# Side-chain changes in a nanobody against MraZ

The starting design is a nanobody (VHH) modelled with all three CDRs and part of its framework against the transcriptional regulator MraZ from Flavobacteriales.

Target sequence: MAGLVGEFEVRLDSKGRFLFPSGLRKQLAPTAQRDFMLNKGFEDCLTLYPIMDWEKMSERLSKMNLFKPKNRMFYRLFHQGAKQVALDNAGRVLIPTAHAERIGLGQEVMLIAYNDRVEIWDKSKYFSMIEENITDFADLANEVMGDLDEPKE

Starting binder: QVQLQESGGGLVQPGGSLRLSCAASGRISFIYFMSWFRQAPGKEREFVAVAGFSKGKTFYADSVQGRFTVSRDDAKNTVYLQMNSLKPEDTAVYYCAILAVVGEPPSRIYWGQGTQVTVSS

Computed backbone of the complex, before any changes:
């Protein structure tokens, strides 16, 4: 299976749960459908890994030279606040209160899927981050168009 | 499916003004950026202006700064380019482009068909 892809808007219920998007769930391998590892991301977000992808990354990290300070910092951040979560019978994921508070997560949430992970962002913070890169959009849009597609005529 | 319809192009004398508009239609869930690019004959397409979704969040190419104003009307999914103090160098086909989520993610860049602006005596 190719890596995960997509942006999904979800809303937390009063208990801090969101419905896992069907378009994202369809991208998961049948053996990896229900269990995830949630941790603090390196940015102002949370990161959700299908449990098998987490296990692969943990195996790779176990081989790092932890006498190097940068490697220790990365290892610590990768495991920071790690908590296994699962879909409930209704297909929802609970975001623990402590994780939500750490990133200031409101009820409107963006899920950003790519590669082996799903980032979980407060919607307002995500939109602001995108807008702060408005100058990069100008350069990126022109470069991407040059490599991929022409304007429609 | 998304369609972008530019309008407002035409022939104008140096020093004149034109206002371009581009309406986006289709199953658009959210538009992050609405922008204008242009391509003069024999040249590469270049960036002109972009508006973010927050009020007043804009960015302009140096060549148009102070003369052009980009704005958007989110109720109509429409971006405008007010072009003042036009110069012969502004002659080009102007394209609108948006970064948007259409239906379901991911967001993508969508382009219009272009409208001709000619600045000549």
């Amino acid at each position: 299976m190719a890596g995960l892809v997509g942006e999904f808007e979800v809303r937390l219920d009063s208990k801090g749960r969101f419905l896992f998007p069907s378009g994202l769930r369809k991208q998961l391998a049948p053996t990896a459908q229900r269990d995830f590892m949630l941790n603090k991301g390196f940015e102002d977000c949370l990161t959700l890994y299908p449990i098998m992808d987490w296990e692969k990354m943990s195996e790779r990290l176990s081989k790092m030279n932890l006498f190097k300070p940068k490697n220790r910092m990365f290892y610590r951040l990768f495991h920071q606040g790690a908590k296994q979560v699962a879909l409930d019978n209704a297909g929802r994921v609970l975001i623990p209160t402590a994780h939500a508070e750490r990133i200031g997560l409101g009820q409107e949430v963006m899920l950003i899927a790519y590669n082996d992970r799903v980032e979980i962002w407060d919607k307002s913070k995500y939109f602001s981050m995108i807008e702060e890169n408005i100058t990069d959009f100008a350069d990126l849009a022109n470069e991407v168009m040059g490599d991929l597609d022409e304007p429609k005529e | 499916q998304v369609q972008l319809q530019e309008s407002g192009g035409g022939l104008v004398q140096p020093g004149g003004s034109l206002r371009l508009s581009c309406a986006a239609s289709g199953r658009i869930s959210f538009i992050y950026f609405m922008s204008w690019f242009r391509q003069a004959p024999g040249k590469e397409r270049e960036f002109v202006a972009v508006a973010g979704f927050s009020k007043g969040k804009t960015f302009y190419a140096d060549s148009v700064q102070g003369r052009f104003t980009v704005s958007r009307d989110d109720a109509k999914n429409t971006v405008y380019l007010q072009m003042n103090s036009l110069k012969p160098e502004d002659t080009a086909v102007y394209y609108c482009a948006i970064l948007a989520v259409v239906g379901e993610p991911p967001s993508r860049i969508y382009w219009g068909q272009g409208t001709q602006v000619t600045v000549s005596s």

Numbering is sequential along each chain, without an antibody scheme. The binder's CDR1 and CDR2 cover a largely hydrophobic helical surface that includes target Phe127, Ile130, Glu131, Ile134 and Phe137. The framework continues along it to target Met145, while CDR3 reaches a strand at target Gly6 and Glu7.

All structures and binding effects here are computed, and none is measured. Each mutant is built from and compared with the template, the best design up to that point.

## Phe59Tyr/Leu99His

The predicted binding call for Phe59Tyr/Leu99His is a loss, and the mutant has no reliable pose. In the template, CDR2 Phe59 rests on target Ile134, Thr135 and Ala138, and CDR3 Leu99 on target Phe137. Both changes bring polar groups to mostly nonpolar contacts, which may be the cost.

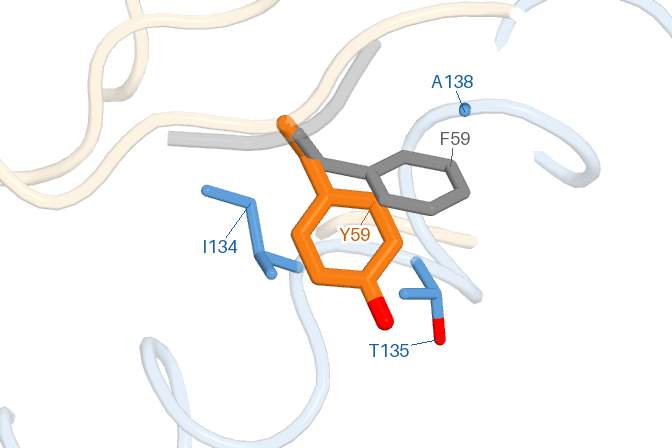
Phe59Tyr is overlaid on the template pose, with the old side chain gray, the new one orange and target Ile134, Thr135 and Ala138 blue. The close-ups each come from a single predicted structure, whose polar contacts are dashed; some don't hold up in repeat predictions, and the text doesn't count them.

## Phe30Tyr/Phe33Leu/Phe53Lys/Lys55Arg

Introducing Phe30Tyr/Phe33Leu/Phe53Lys/Lys55Arg lowers predicted affinity. In the template, CDR1 Phe30 and CDR2 Phe53 flank target Phe127, CDR1 Phe33 covers target Ile130, Glu131, Ile134 and Phe137, and CDR2 Lys55 has no lasting contact. Removing two aromatic rings could thin this packing, but the mutant's placement is too uncertain to tell.

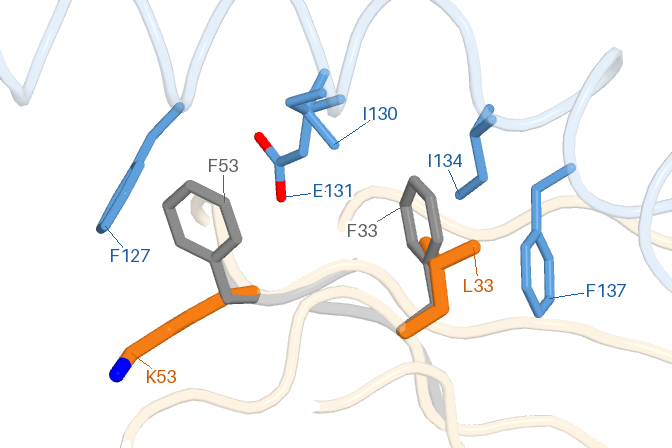
Phe33Leu and Phe53Lys are overlaid on the template pose near target Phe127, Ile130, Glu131, Ile134 and Phe137.

## Leu99Asp/Pro105Ile

Once Leu99Asp/Pro105Ile is made, the modelled interaction is undermined, and no dependable pose emerges. Aspartate puts a charge where Leu99 meets target Phe137, probably an unfavorable place to bury one. Isoleucine also removes the CDR3 proline that lies against target Gly6 and Glu7.

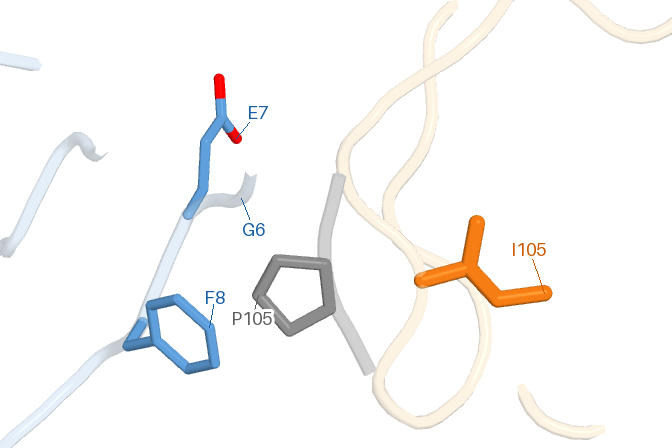
Pro105Ile is overlaid on the template pose beside target Gly6, Glu7 and Phe8.

## Tyr32His/Val50Gln

The computed call for Tyr32His/Val50Gln is a loss, with the binder's position unresolved. In the template, CDR1 Tyr32 contacts target Tyr126, Phe127 and Ile130, and CDR2 Val50 contacts target Ile134 and Phe137. A smaller polar ring and an amide plausibly suit these hydrophobic partners less well.

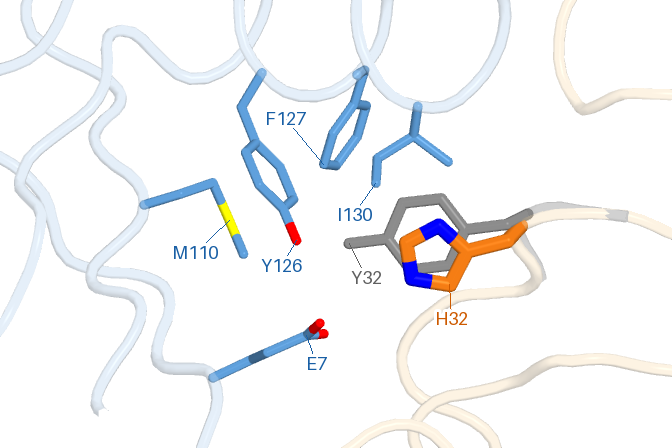
Tyr32His is overlaid on the template pose near target Tyr126, Phe127 and Ile130.

## Phe30Tyr/Ser54Tyr

Introducing Phe30Tyr/Ser54Tyr raises predicted affinity. Tyr30 stays against target Phe127 and adds a hydrogen bond to target Glu9. In CDR2, Tyr54 gives up serine's side-chain hydrogen bond to target Glu131 but keeps the backbone one. It lies across target Ser124, Phe127 and Ser128 and hydrogen-bonds to Ser124.

The backbone of binder residues 55 to 57 now also bonds to target Glu131. Broader packing and a better-enclosed carboxylate may both contribute. This mutant becomes the template.

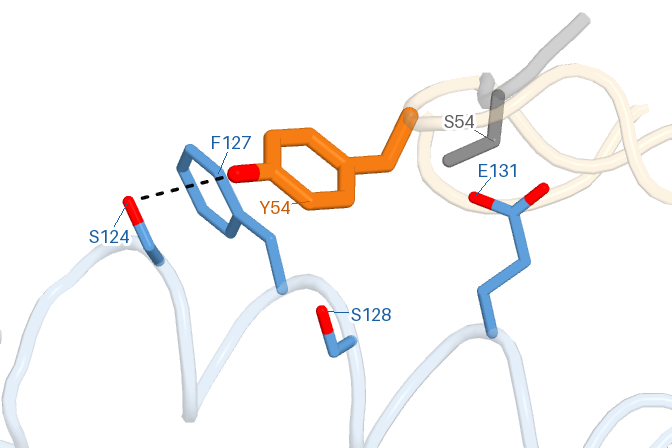
Ser54Tyr is shown with target Ser124, Phe127, Ser128 and Glu131.

## Val101Arg/Pro105Arg

Once Val101Arg/Pro105Arg is made, the modelled interaction is greatly strengthened. In CDR3, Val101 only grazes target Glu7, whereas Arg101 lies along it and forms salt bridges with both Glu7 and Glu9. Arg105 loses proline's packing and merely brushes target Glu7.

Binder Glu104 gains a backbone-to-backbone hydrogen bond with target Glu7 and contact with Phe8, while binder Tyr30 bonds to target Lys123. Charge pairing with the acidic strand is a likely explanation, although removing proline may also help the loop settle. Both arginines enter the template.

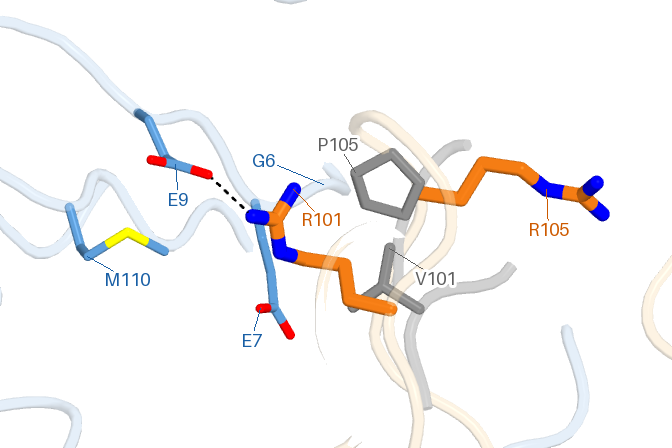
Val101Arg and Pro105Arg are shown with target Gly6, Glu7, Glu9 and Met110.

## Tyr32Trp/Phe59Ile

The predicted call for Tyr32Trp/Phe59Ile is a loss. Trp32 reaches target Tyr126, adding to the contacts Tyr32 makes with Phe127 and Ile130 in this template. Ile59 keeps target Ile134 and Thr135 but loses Ala138. The salt bridge from binder Arg101 to target Glu7 disappears, which may outweigh the larger ring's packing.

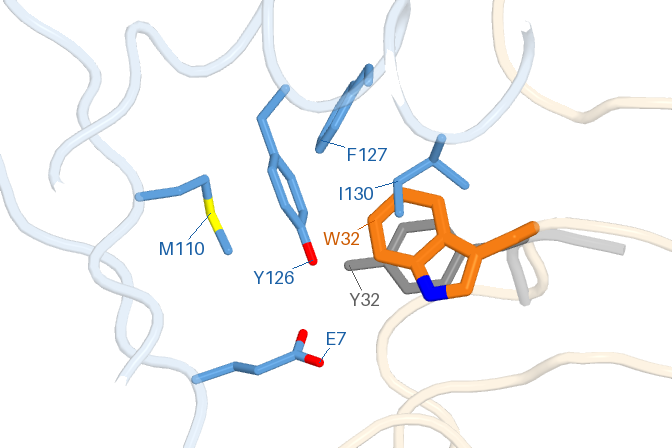
Tyr32Trp is shown with target Glu7, Tyr126, Phe127 and Ile130.

## Tyr30Phe/Tyr54Val/Arg101Val/Arg105Pro

Introducing Tyr30Phe/Tyr54Val/Arg101Val/Arg105Pro sharply lowers predicted affinity and leaves no trustworthy pose. The mutant is the starting sequence with valine at position 54. It lacks both tyrosine hydroxyls, the ring over target Ser124, Phe127 and Ser128, and the charge paired with target Glu7 and Glu9. Their separate shares cannot be assigned.

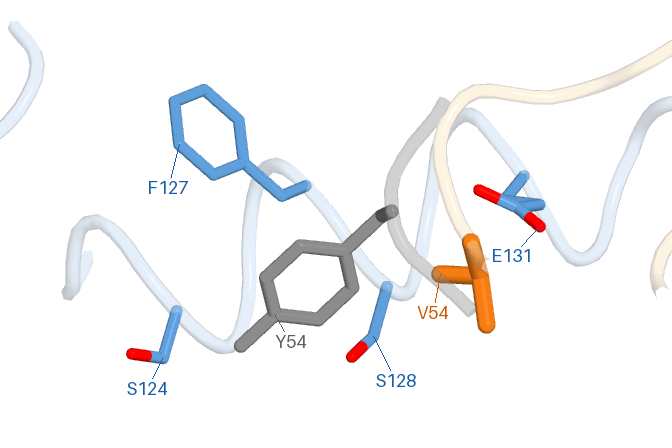
Tyr54Val is overlaid on the template pose beside target Ser124, Phe127, Ser128 and Glu131.

## Gly56Trp/Phe59Met

Once Gly56Trp/Phe59Met is made, the modelled interaction is severely undermined, and the pose becomes uncertain. Gly56 belongs to the CDR2 turn whose backbone holds target Glu131, and a bulky indole could distort that turn. Met59 also substitutes a flexible chain for the ring on target Ile134, Thr135 and Ala138.

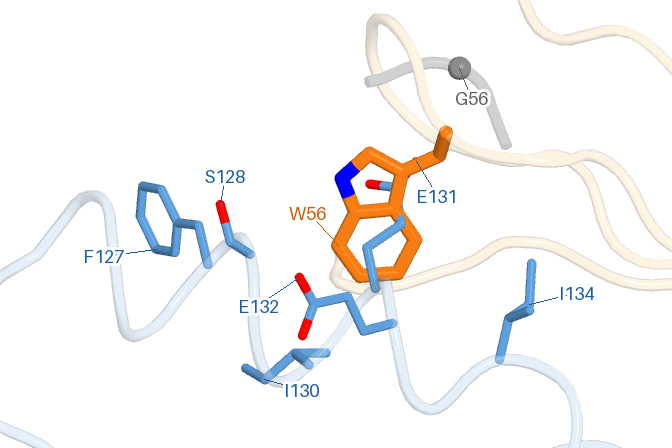
Gly56Trp is overlaid on the template pose near target Ser128, Glu131, Glu132 and Ile134.

## Phe53Lys/Lys55Leu/Phe59Leu/Tyr110Phe

The computed call for Phe53Lys/Lys55Leu/Phe59Leu/Tyr110Phe is a gain. Leu55 adds packing on target Glu131 and Glu132, while Lys53 gives up contact with target Phe127. Both keep their backbone bonds to target Glu131. Leu59 retains target Ile134 and Thr135 but not Ala138, and CDR3 position 110 has no stable contact before or after.

Binder Tyr32 regains target Tyr126, and binder Tyr30 loses its bonds to target Glu9 and Lys123. Leu55 may help by shielding the backbone hydrogen bonds, but these mixed shifts do not clearly explain the gain. All four changes are carried forward.

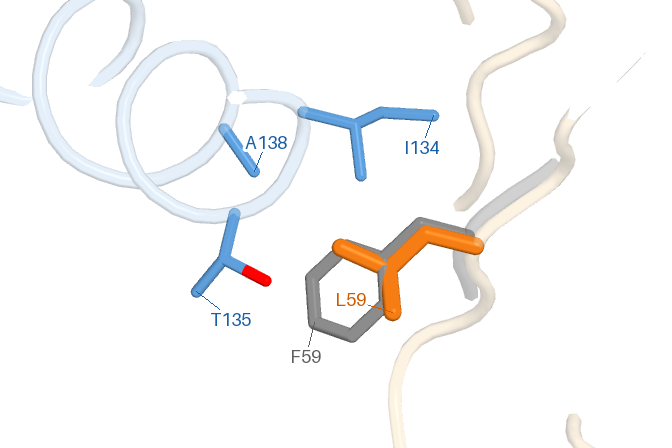
Phe59Leu is shown with target Ile134, Thr135 and Ala138.

## Tyr32Ile/Phe33Leu/Lys53Arg/Ser107Tyr

Introducing Tyr32Ile/Phe33Leu/Lys53Arg/Ser107Tyr greatly lowers predicted affinity. Ile32 no longer reaches target Tyr126, and Leu33 loses target Glu131. Arg53 keeps the backbone bond to that glutamate, but binder Lys57 loses its own. In CDR3, Tyr107 trades serine's side-chain hydrogen bond to target Glu7 for packing. Binder Tyr54 also releases target Ser124, suggesting a generally looser fit.

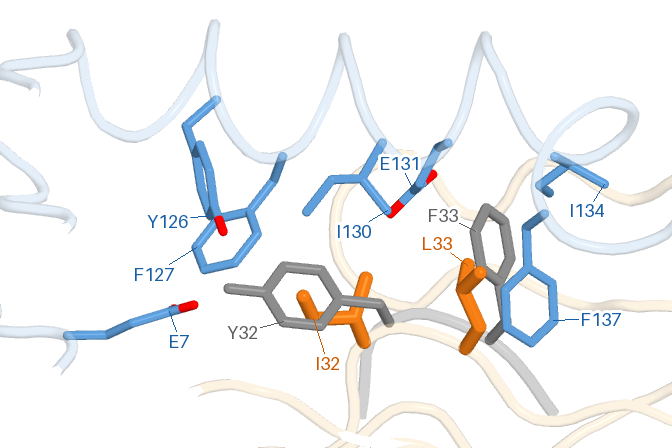
Phe33Leu and Tyr32Ile are shown with target Tyr126, Phe127, Ile130, Glu131, Ile134 and Phe137.

## Tyr54Arg/Leu99Ile

Once Tyr54Arg/Leu99Ile is made, the modelled interaction is weakened. Arg54 covers the same target residues as tyrosine but lacks the hydrogen bond to Ser124. Ile99 still meets target Phe137, yet binder Ile109 loses target Phe137 and Ala141, and binder Phe37 loses target Asn142. Isoleucine's different branching may disturb this neighboring packing.

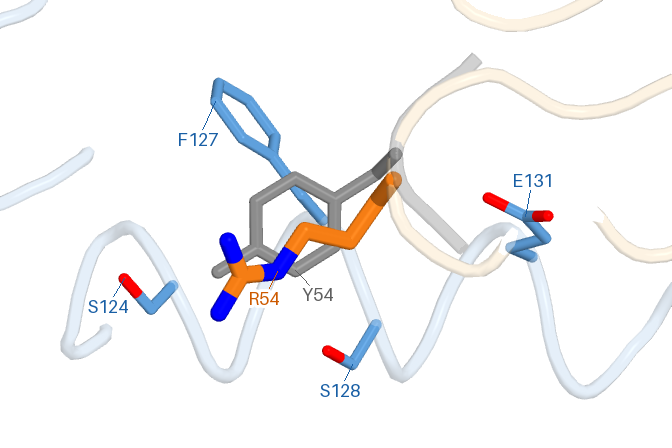
Tyr54Arg is shown with target Ser124, Phe127, Ser128 and Glu131.

## Arg105Asn/Ile109Val

The predicted call for Arg105Asn/Ile109Val is essentially no change, and the template stays. Asn105, like arginine, only skims the target strand. In CDR3, the shorter Val109 loses target Ala141 and keeps only marginal contact with Phe137. Neither the charge at 105 nor the full bulk at 109 appears essential, unless the effects offset each other.

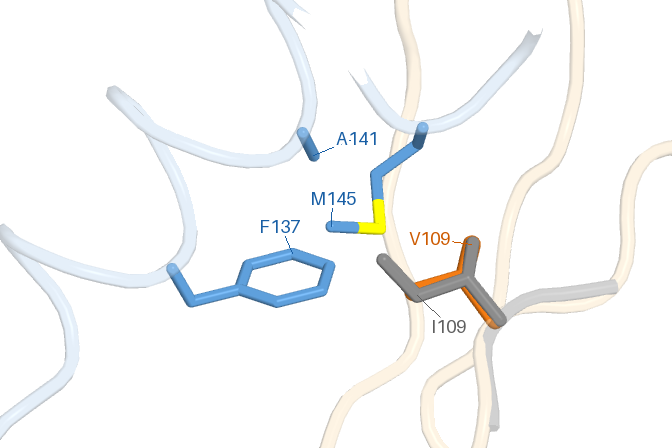
Ile109Val is shown with target Phe137, Ala141 and Met145.

## Lys53Arg/Leu55Ala/Lys57His/Glu104Val

Introducing Lys53Arg/Leu55Ala/Lys57His/Glu104Val markedly lowers predicted affinity, and the binder cannot be placed reliably. The CDR2 changes alter the turn around target Glu131, including side chains that lie against it in the template. Val104 replaces the residue that meets target Phe8 and pairs with the Glu7 backbone. Either site could be responsible.

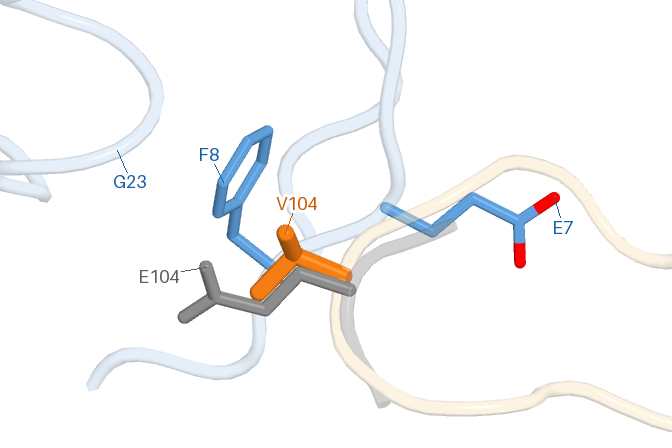
Glu104Val is overlaid on the template pose near target Glu7, Phe8 and Gly23.

## Tyr30Trp/Tyr32Leu

Once Tyr30Trp/Tyr32Leu is made, the modelled interaction is strongly undermined. Trp30 stays on target Phe127, while Leu32 keeps Phe127 and Ile130 but loses Tyr126. Binder Arg101 exchanges its salt bridge with target Glu7 for a hydrogen bond to that residue's backbone, and binder Tyr54 loses its bond to target Ser124. New framework contacts with target Met145 and Leu148 apparently fail to compensate.

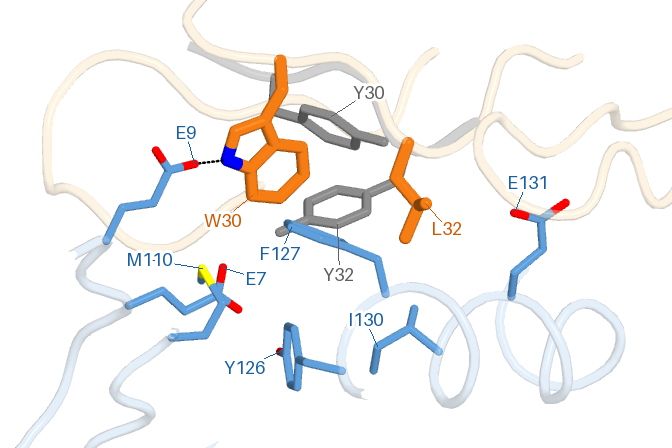
Tyr32Leu and Tyr30Trp are shown with target Glu7, Glu9, Tyr126, Phe127 and Ile130.

## Tyr30Arg/Arg105Asp

The computed call for Tyr30Arg/Arg105Asp is a loss. Arg30 keeps contact with target Phe127 and forms a salt bridge with Glu9, but sits close to the target's positive Lys123. Asp105 makes little contact, though it brings negative charge near target Glu7. Repulsion at either site could outweigh the new bridge.

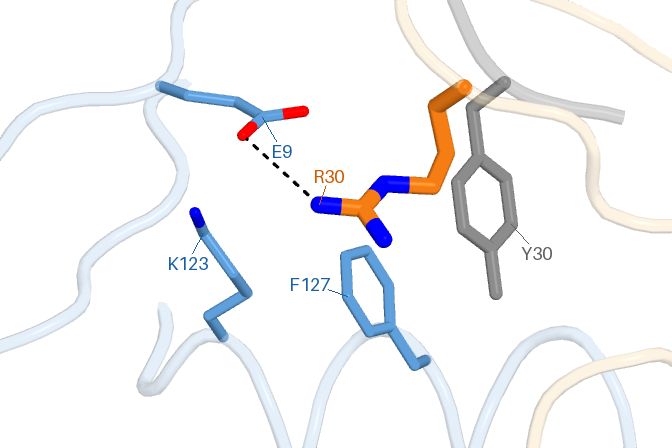
Tyr30Arg is shown with target Glu9, Lys123 and Phe127.

## Gly52Ala/Lys53Trp/Leu55Lys/Arg101Gly

Introducing Gly52Ala/Lys53Trp/Leu55Lys/Arg101Gly steeply lowers predicted affinity. In CDR2, Ala52 gains packing on target Glu131, but Trp53 loses the backbone bond to it. Lys55 gives up target Glu132 and hydrogen-bonds to Ser124 and Ser128. Binder Tyr30 leaves target Phe127, and both CDR1 tyrosines now contact target Glu7. Gly101 forfeits the salt bridges to target Glu7 and Glu9, probably an important part of the loss.

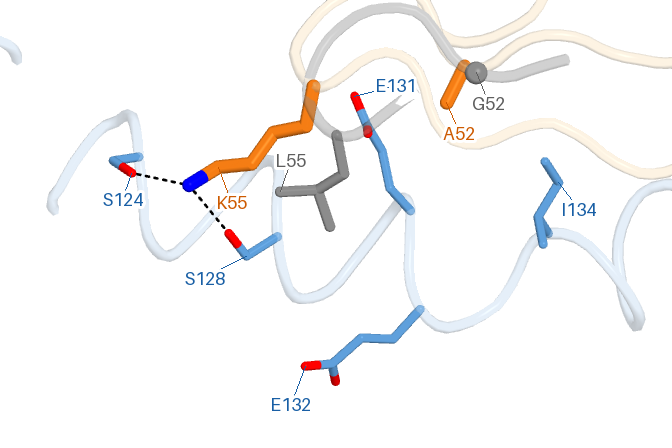
Leu55Lys and Gly52Ala are shown with target Ser124, Ser128, Glu131 and Glu132.

## Tyr30Phe/Gly56Lys

Once Tyr30Phe/Gly56Lys is made, the modelled interaction is weakened. Phe30 still meets target Phe127, and Lys56 keeps the backbone bond to target Glu131. Only the packing of binder Lys57 on that glutamate is lost, so the contacts explain little. The turn may prefer glycine's conformational freedom.

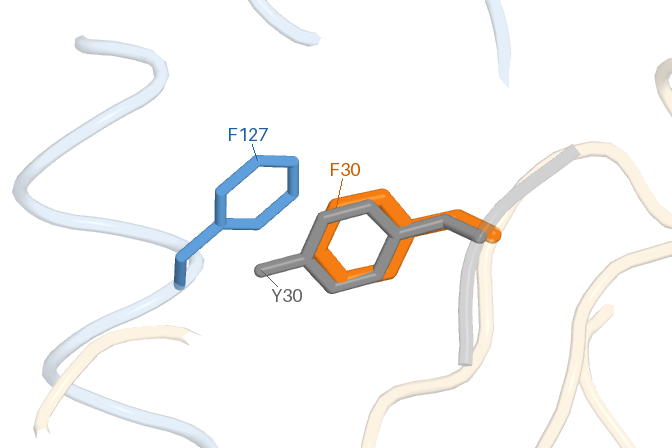
Tyr30Phe is shown with target Phe127.

## The best design

The best design carries Phe30Tyr/Phe53Lys/Ser54Tyr/Lys55Leu/Phe59Leu/Val101Arg/Pro105Arg/Tyr110Phe. It is predicted to bind far better than the starting design, with a confidently modelled interface.

Final binder: QVQLQESGGGLVQPGGSLRLSCAASGRISYIYFMSWFRQAPGKEREFVAVAGKYLGKTLYADSVQGRFTVSRDDAKNTVYLQMNSLKPEDTAVYYCAILARVGERPSRIFWGQGTQVTVSS

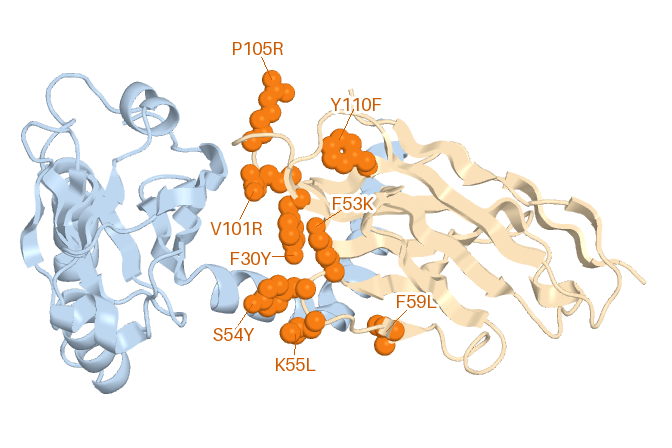
The final complex shows the target in pale blue, the binder in pale orange and side chains that differ from the start as orange spheres.

## What MraZ favors in a binder

Because every mutant combines changes, preferences at single positions are inferences. On the target helix, the predictions favor hydrophobic coverage by binder Tyr32, Phe33, Val50, Leu59 and Leu99, extended by framework Phe37, Phe47 and Trp111. Tyrosines at binder positions 30 and 54 suit the edge around target Phe127, where Tyr54 also bonds to target Ser124.

Target Glu131 is held by the backbone of binder residues 53 to 57, with Leu55 packed alongside and glycine retained at 56. On the acidic strand, the predictions favor binder Arg101 paired with target Glu7 and Glu9, supported by hydrogen bonds from binder Glu104 and Ser107. Binder positions 105 and 109 tolerate asparagine and valine together.

The predictions argue against polar replacements at binder positions 50 and 99, replacing Tyr32, Phe33 or Gly56, and placing like charges near target Glu7 or Lys123. Added contacts elsewhere do not rescue the mutants that disrupt the salt bridges of binder Arg101.